# Fitting a nanobody to a YcgJ family protein from Serratia

A surface that mixes oily side chains with charged groups and exposed backbone poses a chemical dilemma. Covering the oily parts releases water favorably, but any polar group buried along the way needs a new partner. The helices and loops at this site on a Serratia YcgJ family protein presented such a surface.

Target sequence: MSTRQWISRAGWRRGCLFFCVALGVTGAAAAANETALFFPDETPHVVCDATAGFCADAQGISFGLTALYLGAPAQDALLSRLAQAPMGALKRFTLSNGALCDSRLSACFTDASAQQRDVTLTRRLFGE

Starting nanobody sequence: EVQLVESGGGLVQAGGSLRLSCVASGIILGLHANAWYRQPPGNERDWVATIFETKAVYADSVKGRFTVSRDNAKNTLYLQMNSLEPEDTATYYCWDMQKDIWGQGTLVTVSS

Structure prediction before any mutation:
């Protein structure tokens, strides 16, 4: 006769916990976010940043390209964020990797200090 | 040559309406933002409204009274101004984001 003292052991994972940890499942989502910055093949000189929520070209942030590559919800969110800000932010913008791009200078920099030019990003976005 | 030319300004009494036009040549409006700004006499240039595709945002001082629109067939940006007030007296400029250029402006005078 077996007793099913599964009890305790079962400690009710809990079952879940097990996955509960499932919270960590965000790992997969995080991995997806790691590729947030991309350059559409069919549209040269465009950068898209799914984390920052916009696409830009050589002239600056583009609401049309944002809707095209990131979707209408991203475009709506972008418009709401800019509704109370000067439109000058459309020409000078920061990417989620920390790079700062400025369409008036036709250049990107490795960070907001603008002391070191990002040659690769500058070439891809502005085409030298 | 890329050029923006504003027109439609003039003298109007308070409570009146005007429609401003901005005709672009050498560039096709549509991919990026276009905006209206105004410079009251003796003051700095102030933002009025921005349009991108079919969406627009407005400064609080003009919301509900002004409407920005764009006619792609005529390559023209418009500003419809209703319920004008003396504080709306200014030179109005259009701006194009693609080329980062301004027109020469059109004067609007609102008399009480």
């Amino acid at each position: 006769m077996s007793t099913r003292q599964w009890i305790s052991r079962a400690g009710w994972r809990r079952g879940c916990l097990f996955f509960c940890v499932a919270l960590g499942v965000t790992g997969a989502a995080a991995a997806a976010n790691e590729t947030a910055l991309f350059f559409p093949d069919e549209t040269p000189h465009v950068v898209c940043d799914a984390t920052a929520g916009f696409c830009a070209d050589a002239q600056g942030i583009s609401f049309g390209l944002t809707a095209l590559y990131l979707g209408a919800p991203a475009q709506d969110a972008l418009l709401s964020r800019l509704a109370q800000a000067p439109m000058g932010a459309l020409k000078r913008f920061t990417l989620s990797n920390g790079a700062l791009c400025d369409s008036r200078l036709s250049a990107c920099f490795t960070d907001a200090s603008a002391q070191q030019r990002d040659v690769t990003l500058t070439r891809r976005l502005f085409g030298e | 040559e890329v050029q923006l030319v504003e027109s439609g300004g003039g003298l109007v009494q308070a409570g009146g309406s005007l429609r401003l036009s901005c005709v672009a040549s050498g560039i096709i409006l549509g991919l990026h933002a276009n905006a209206w700004y105004r410079q009251p006499p003796g003051n700095e240039r102030d933002w009025v409204a921005t349009i991108f595709e079919t969406k627009a945002v407005y400064a609080d001082s003009v919301k509900g009274r002004f409407t920005v629109s764009r006619d792609n067939a005529k390559n023209t940006l418009y500003l419809q101004m209703n319920s004008l007030e003396p504080e709306d007296t200014a030179t109005y400029y259009c701006w194009d984001m693609q080329k980062d250029i301004w027109g020469q402006g059109t004067l609007v005078t609102v008399s009480s």

Residues are numbered sequentially along each chain, not by an antibody scheme. All structures and effects reported here came from computational prediction, not measurement.

In the starting model, binder H32 in CDR1 hydrogen-bonded to target D57. In CDR2, binder F52 and V57 lay against target F63 and A83, while binder E53 and K55 paired with target Q75 and D76. In CDR3, binder M97 nestled among target G60, I61, L90 and K91, and binder D100 formed a salt bridge with target R104.

Each trial altered the best design so far, called the reference, and changes were kept only when they improved on it.

## Trial 1: D100→K

Predicted binding after D100→K was far worse than that of the reference. The binder's aspartate had rested against target K91 and paired with target R104. Lysine brought positive charge to these positive neighbors, probably replacing attraction with repulsion, and the complex could not be modelled reliably.

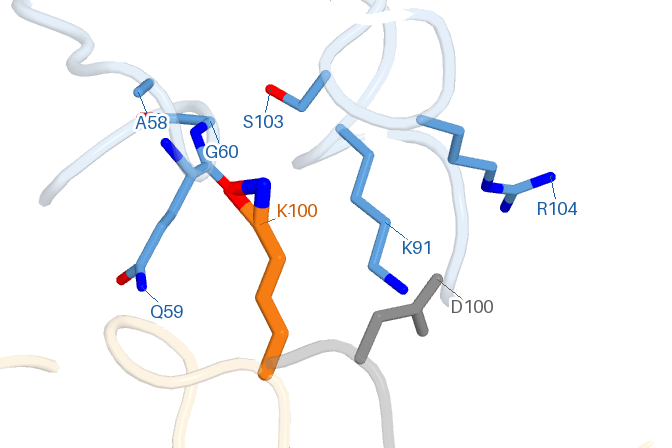
Binder D100→K near target K91 and R104, with the old side chain gray, the new one orange and target residues blue. Only one of the repeated predictions is pictured each time, with dashes for its possible hydrogen bonds; the text follows the consensus of the predictions, so the two can differ.

## Trial 2: F52→D

With F52→D, modelled binding to the target got worse. The binder's phenylalanine had leaned against target F63, and no dependable pose emerged without it. A small, charged carboxylate was presumably a poor companion for an aromatic ring.

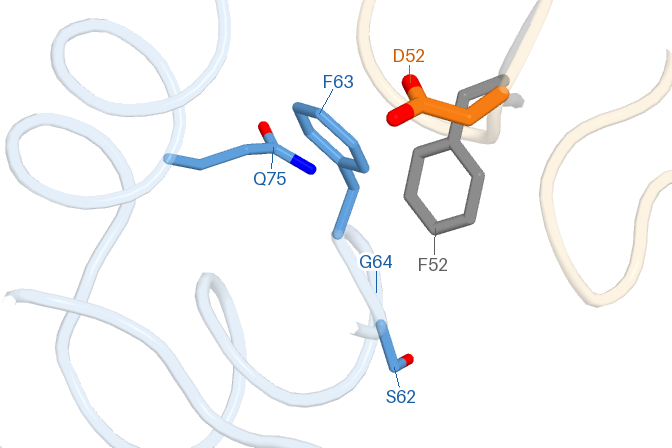
Binder F52→D, laid onto the earlier pose, near target F63, G64 and Q75.

## Trial 3: D100→A

Under D100→A, the expected affinity moved downward, and the binder's placement became uncertain. Alanine could neither repel target K91 nor pair with target R104. The setback was milder than with lysine, suggesting that losing the acid carried one cost and reversing its charge another.

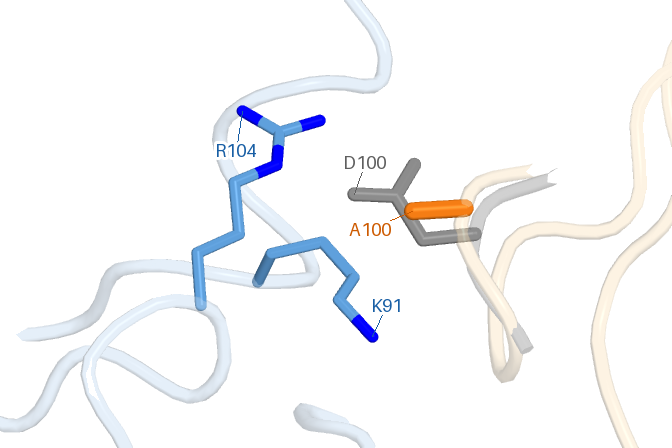
Binder D100→A, laid onto the earlier pose, beside target K91 and R104.

## Trial 4: D100→E

Binding after D100→E was predicted to surpass that of the reference, which this variant replaced. Glutamate, one methylene longer, kept the salt bridge to target R104. It gave up contact with target K91 but met target M87 and hydrogen-bonded to the backbone of target G88.

The whole pose shifted. Binder A33 reached target F63, and binder W47 and T50 formed hydrogen bonds to the backbone of target A83. Binder H32 left target D57 and Q59, and binder K55 left target L79. The longer acid may have allowed a better seating overall.

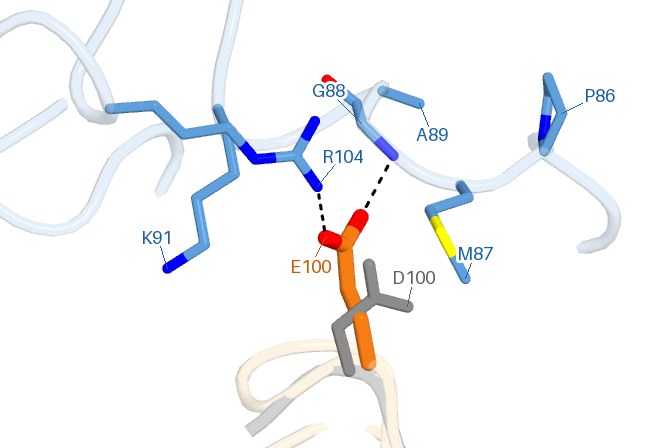
Binder D100→E, with the old binder laid onto the new pose, near target M87, G88, K91 and R104.

## Trial 5: T50→G

When it came to T50→G, computed binding got far worse, with no trustworthy pose. The binder's threonine had both fitted against target A83 and hydrogen-bonded to its backbone. Glycine, lacking a side chain, probably forfeited both interactions and may also have loosened CDR2.

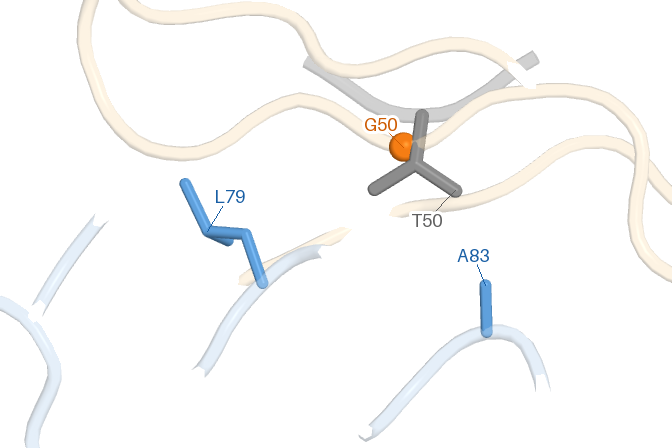
Binder T50→G beside target L79 and A83.

## Trial 6: N34→M, F52→Y and M97→R

Under N34→M, F52→Y and M97→R together, predicted affinity fell. Binder position 34 had no consistent target contact in either form. Binder Y52 kept the ring's contacts with target F63, Q75 and L79 and hydrogen-bonded to the backbone of target G64. Binder R97 retained methionine's contact with target L90, lost target F63, and bonded to the backbone of target A83 and A85.

The new hydrogen bonds brought no net gain, but the loss could not be assigned to any one change.

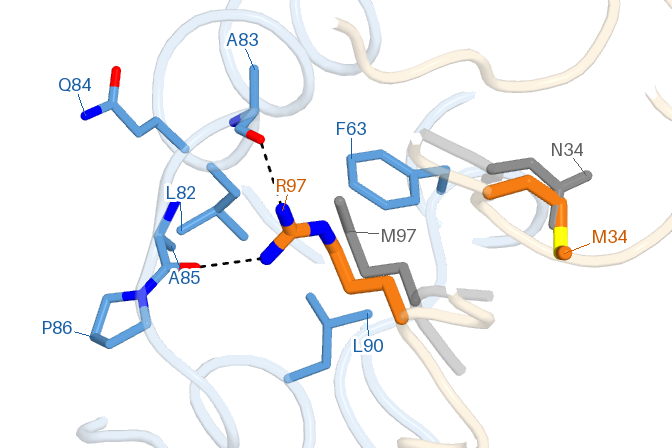
Binder M97→R and N34→M, with target F63, A83, A85 and L90.

## Trial 7: W95→M

Modelled binding after W95→M was better than that of the reference, and the change was kept. Both binder side chains touched target M87. With methionine present, binder W102 also reached target M87 and binder E100 met target K91, although binder M97 lost target F63. Replacing a rigid indole with a slim, flexible chain plausibly let the neighbors settle closer.

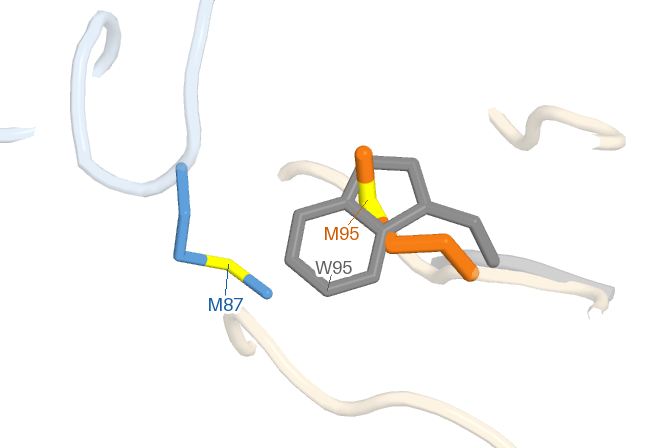
Binder W95→M beside target M87.

## Trial 8: A33→V

With A33→V, binding was predicted to improve, giving a new reference. Like alanine, the binder's valine contacted target F63, and its extra methyl groups probably filled the space beside that ring more completely. Elsewhere, binder Q98 gained contact with target L90, while binder E100 lost its hydrogen bond to target G88.

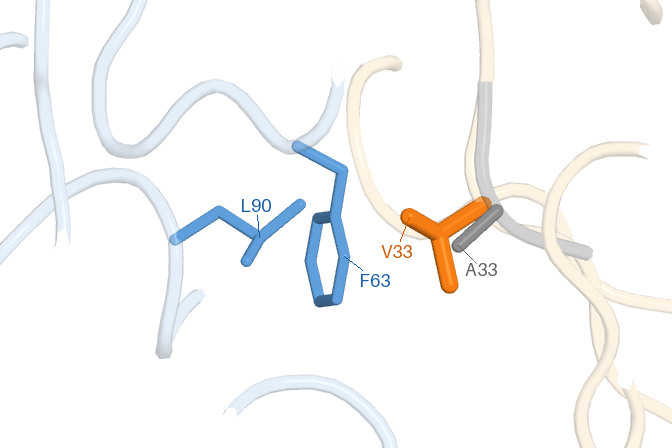
Binder A33→V near target F63 and L90.

## Trial 9: V33→T, F52→Y and E100→D

Under V33→T, F52→Y and E100→D, the computed affinity moved downward. Binder T33 still touched target F63, though with a hydroxyl in place of a methyl. Binder Y52 kept its ring contacts and bonded to the backbone of target G64. Binder D100 stayed against target M87 and hydrogen-bonded to target G88, but lost target K91 and the salt bridge to target R104. Binder V57 also left target A83.

The shorter acid seemed unable to reach the arginine in this pose, a plausible cause that the trial did not isolate.

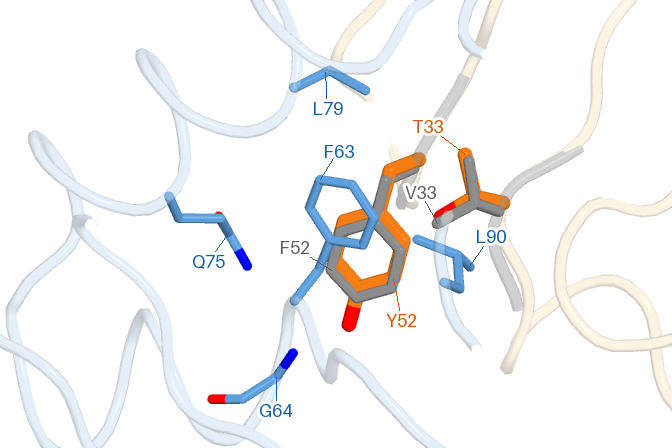
Binder F52→Y and V33→T, with target F63, G64, Q75, L79 and L90.

## Trial 10: E100→R

Binding after E100→R was predicted to be far worse than that of the reference, and no reliable complex emerged. The binder's glutamate had lain along target M87, G88 and K91 while pairing with target R104. Arginine, like lysine earlier, probably met repulsion from these basic residues.

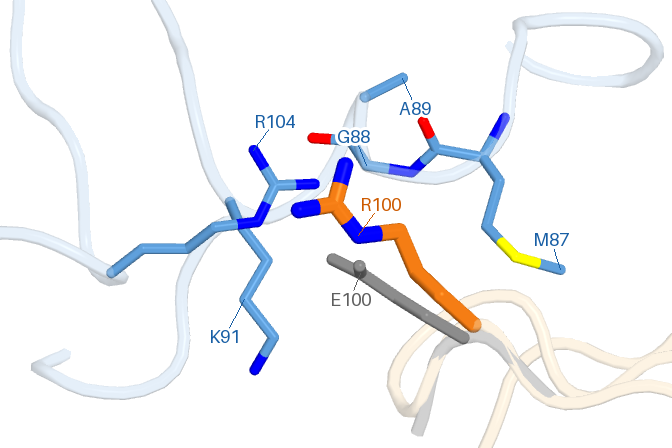
Binder E100→R, laid onto the earlier pose, near target M87, K91 and R104.

## Trial 11: F52→Y

When F52→Y was made alone, modelled binding got better, and the variant became the reference. The binder's ring still lay against target F63, Q75 and L79, while binder E100 lost contact with target K91. The hydrogen bond to target G64 seen in the earlier combinations did not appear here, so the contacts left the gain unexplained. Those combinations had evidently concealed a useful change.

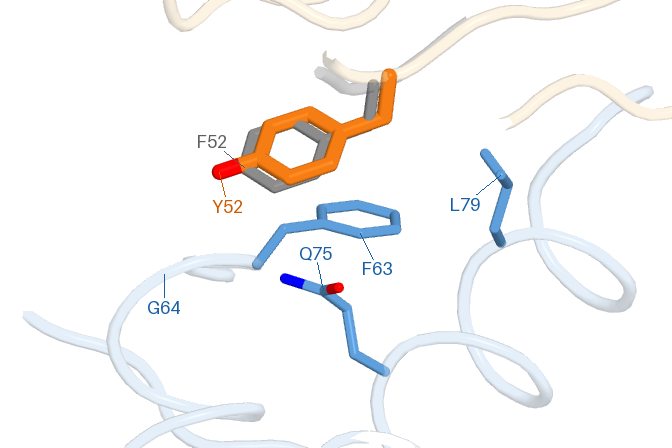
Binder F52→Y among target F63, G64, Q75 and L79.

## Trial 12: N34→M

Under N34→M alone, expected affinity declined. Neither binder side chain engaged the target consistently, yet binder Q98 lost contact with target L90. The effect was presumably indirect, perhaps through the support that asparagine gave the binder's loops. This change may also have contributed to the loss in trial 6.

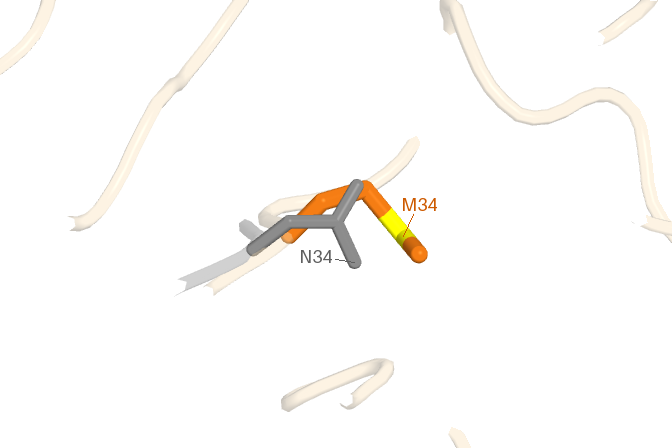
Binder N34→M, with no target residue close enough to be drawn.

## Trial 13: Y52→R, E100→I and I101→L

Predicted binding after Y52→R, E100→I and I101→L fell far below that of the reference, leaving no credible pose. The binder gave up both the ring beside target F63 and the acid paired with target R104. Binder I101 had only grazed target M87, making its replacement the least likely cause, though the effects could not be separated.

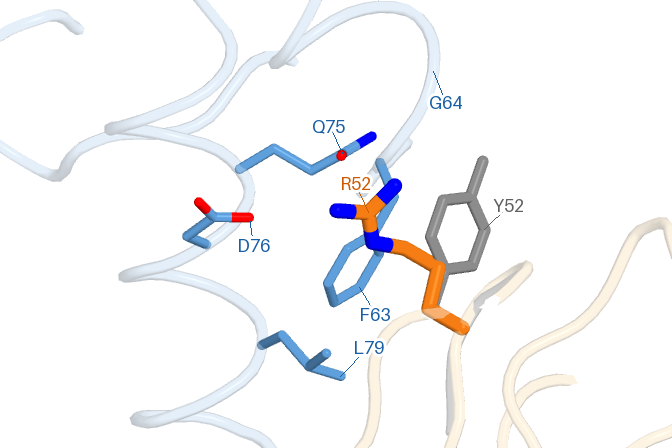
Binder Y52→R, laid onto the earlier pose, near target F63, Q75, D76 and L79.

## Trial 14: Y52→R

With Y52→R alone, computed binding again got far worse, and the pose was unresolved. This change was therefore sufficient for a large loss. The binder's tyrosine had fitted against target F63, Q75 and L79, a partly oily patch that probably could not repay the cost of stripping water from arginine.

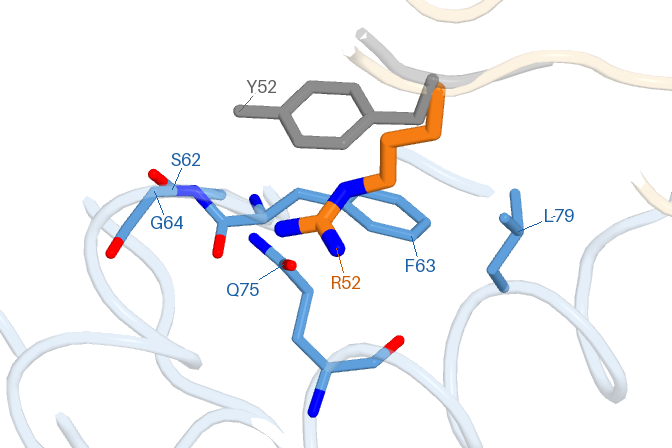
Binder Y52→R, laid onto the earlier pose, near target F63, G64, Q75 and L79.

## Trial 15: T50→I

Under T50→I, the predicted affinity moved downward. The binder's isoleucine touched target L82 and A83 but lacked threonine's hydrogen bond to the A83 backbone. Binder V33, Y37 and M97 gained contacts with target L90, M87 and L82, respectively, while binder W47, Y52 and M97 lost target Q84, L79 and L90.

Taken with the glycine result, this suggested that nonpolar bulk could only partly replace a small side chain bearing a hydroxyl.

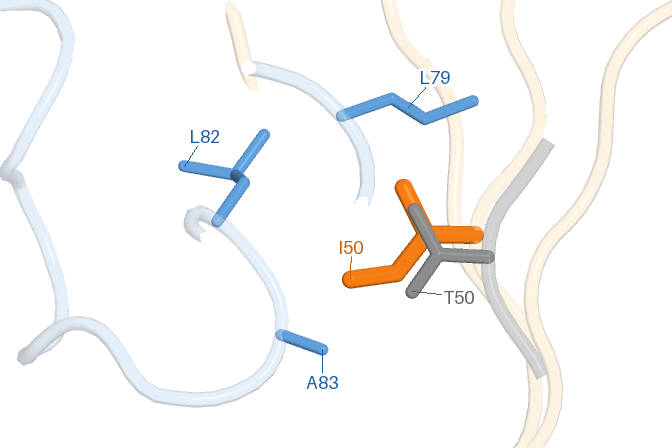
Binder T50→I near target L79, L82 and A83.

## Trial 16: A56→L, Q98→T and E100→Q

Modelled binding after A56→L, Q98→T and E100→Q was far worse than that of the reference, with no dependable placement. Binder A56 had only brushed target L79, while binder Q98 had touched target L90 and bonded through its backbone to target K91. Glutamine at binder position 100 kept glutamate's length but lacked the charge to pair with target R104. That fitted the earlier losses there, although the other changes could have contributed.

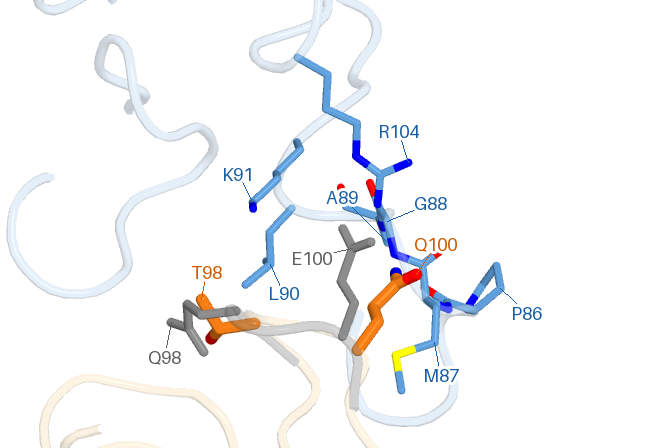
Binder E100→Q and Q98→T, laid onto the earlier pose, near target M87, L90, K91 and R104.

## Trial 17: L31→N, M97→H and Q98→N

When it came to L31→N, M97→H and Q98→N, predicted binding got better, and all three entered the reference. Binder position 31 made no lasting target contact before or after. Binder H97 preserved methionine's contact with target L90. Binder N98 lost target L90 but kept the backbone hydrogen bond to target K91.

Elsewhere, binder V33 reached target L90, binder Y37 hydrogen-bonded to the backbone of target A85, and binder E100 regained target K91. The benefit may have come from this wider adjustment, and no single change could be credited.

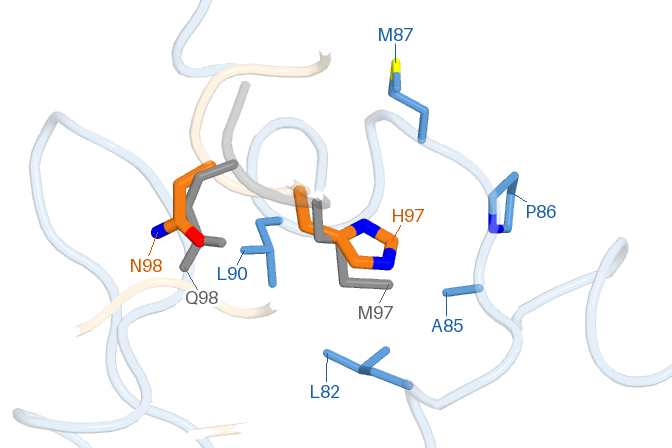
Binder M97→H and Q98→N near target A85, M87 and L90.

## Trial 18: Y52→Q

Under Y52→Q, expected affinity dropped. The binder's glutamine still touched target F63 and L79, but lost target Q75 and the hydrogen bond to the target G64 backbone that tyrosine made in this reference. A neutral, flexible chain apparently covered only part of what the ring had covered.

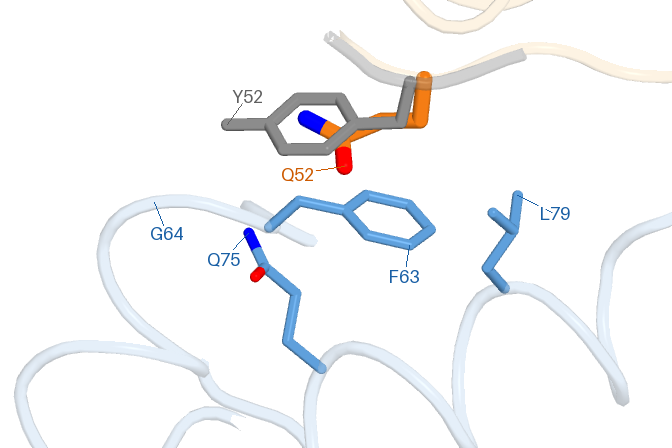
Binder Y52→Q among target F63, G64, Q75 and L79.

## The resulting design and what the target wanted

The best design was the reference from trial 17, carrying L31→N, A33→V, F52→Y, W95→M, M97→H, Q98→N and D100→E. It was predicted to bind far better than the starting nanobody, and its interface was modelled with confidence.

Final sequence: EVQLVESGGGLVQAGGSLRLSCVASGIILGNHVNAWYRQPPGNERDWVATIYETKAVYADSVKGRFTVSRDNAKNTLYLQMNSLEPEDTATYYCMDHNKEIWGQGTLVTVSS

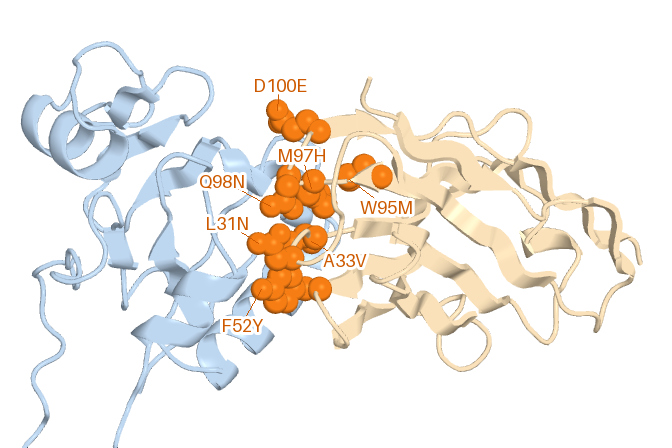
The whole final complex, with the target pale blue, the binder pale orange and side chains that differ from the start as orange spheres.

The predictions favored an acid at binder position 100, preferably glutamate, facing target K91 and R104. They favored an aromatic ring at binder position 52, preferably tyrosine, against target F63, Q75 and L79, and threonine at binder position 50 to bond with the backbone of target A83. Moderately sized nonpolar side chains suited binder positions 33 and 95, with valine against target F63 and L90 and methionine against target M87.

Other contacts supported these, though their separate contributions were untested. Binder Y37, W47 and W102 engaged the target stretch from A83 to M87, binder K55 paired with target D76, and binder V57 covered target L79 and A83. Binder H97 and N98 met target L90 and K91.

The predictions argued against removing or reversing the charge at binder position 100, exchanging the ring at 52 for a charged or amide side chain, and giving up the hydroxyl at 50. They also favored asparagine over methionine at binder position 34, even without a consistent contact with the target.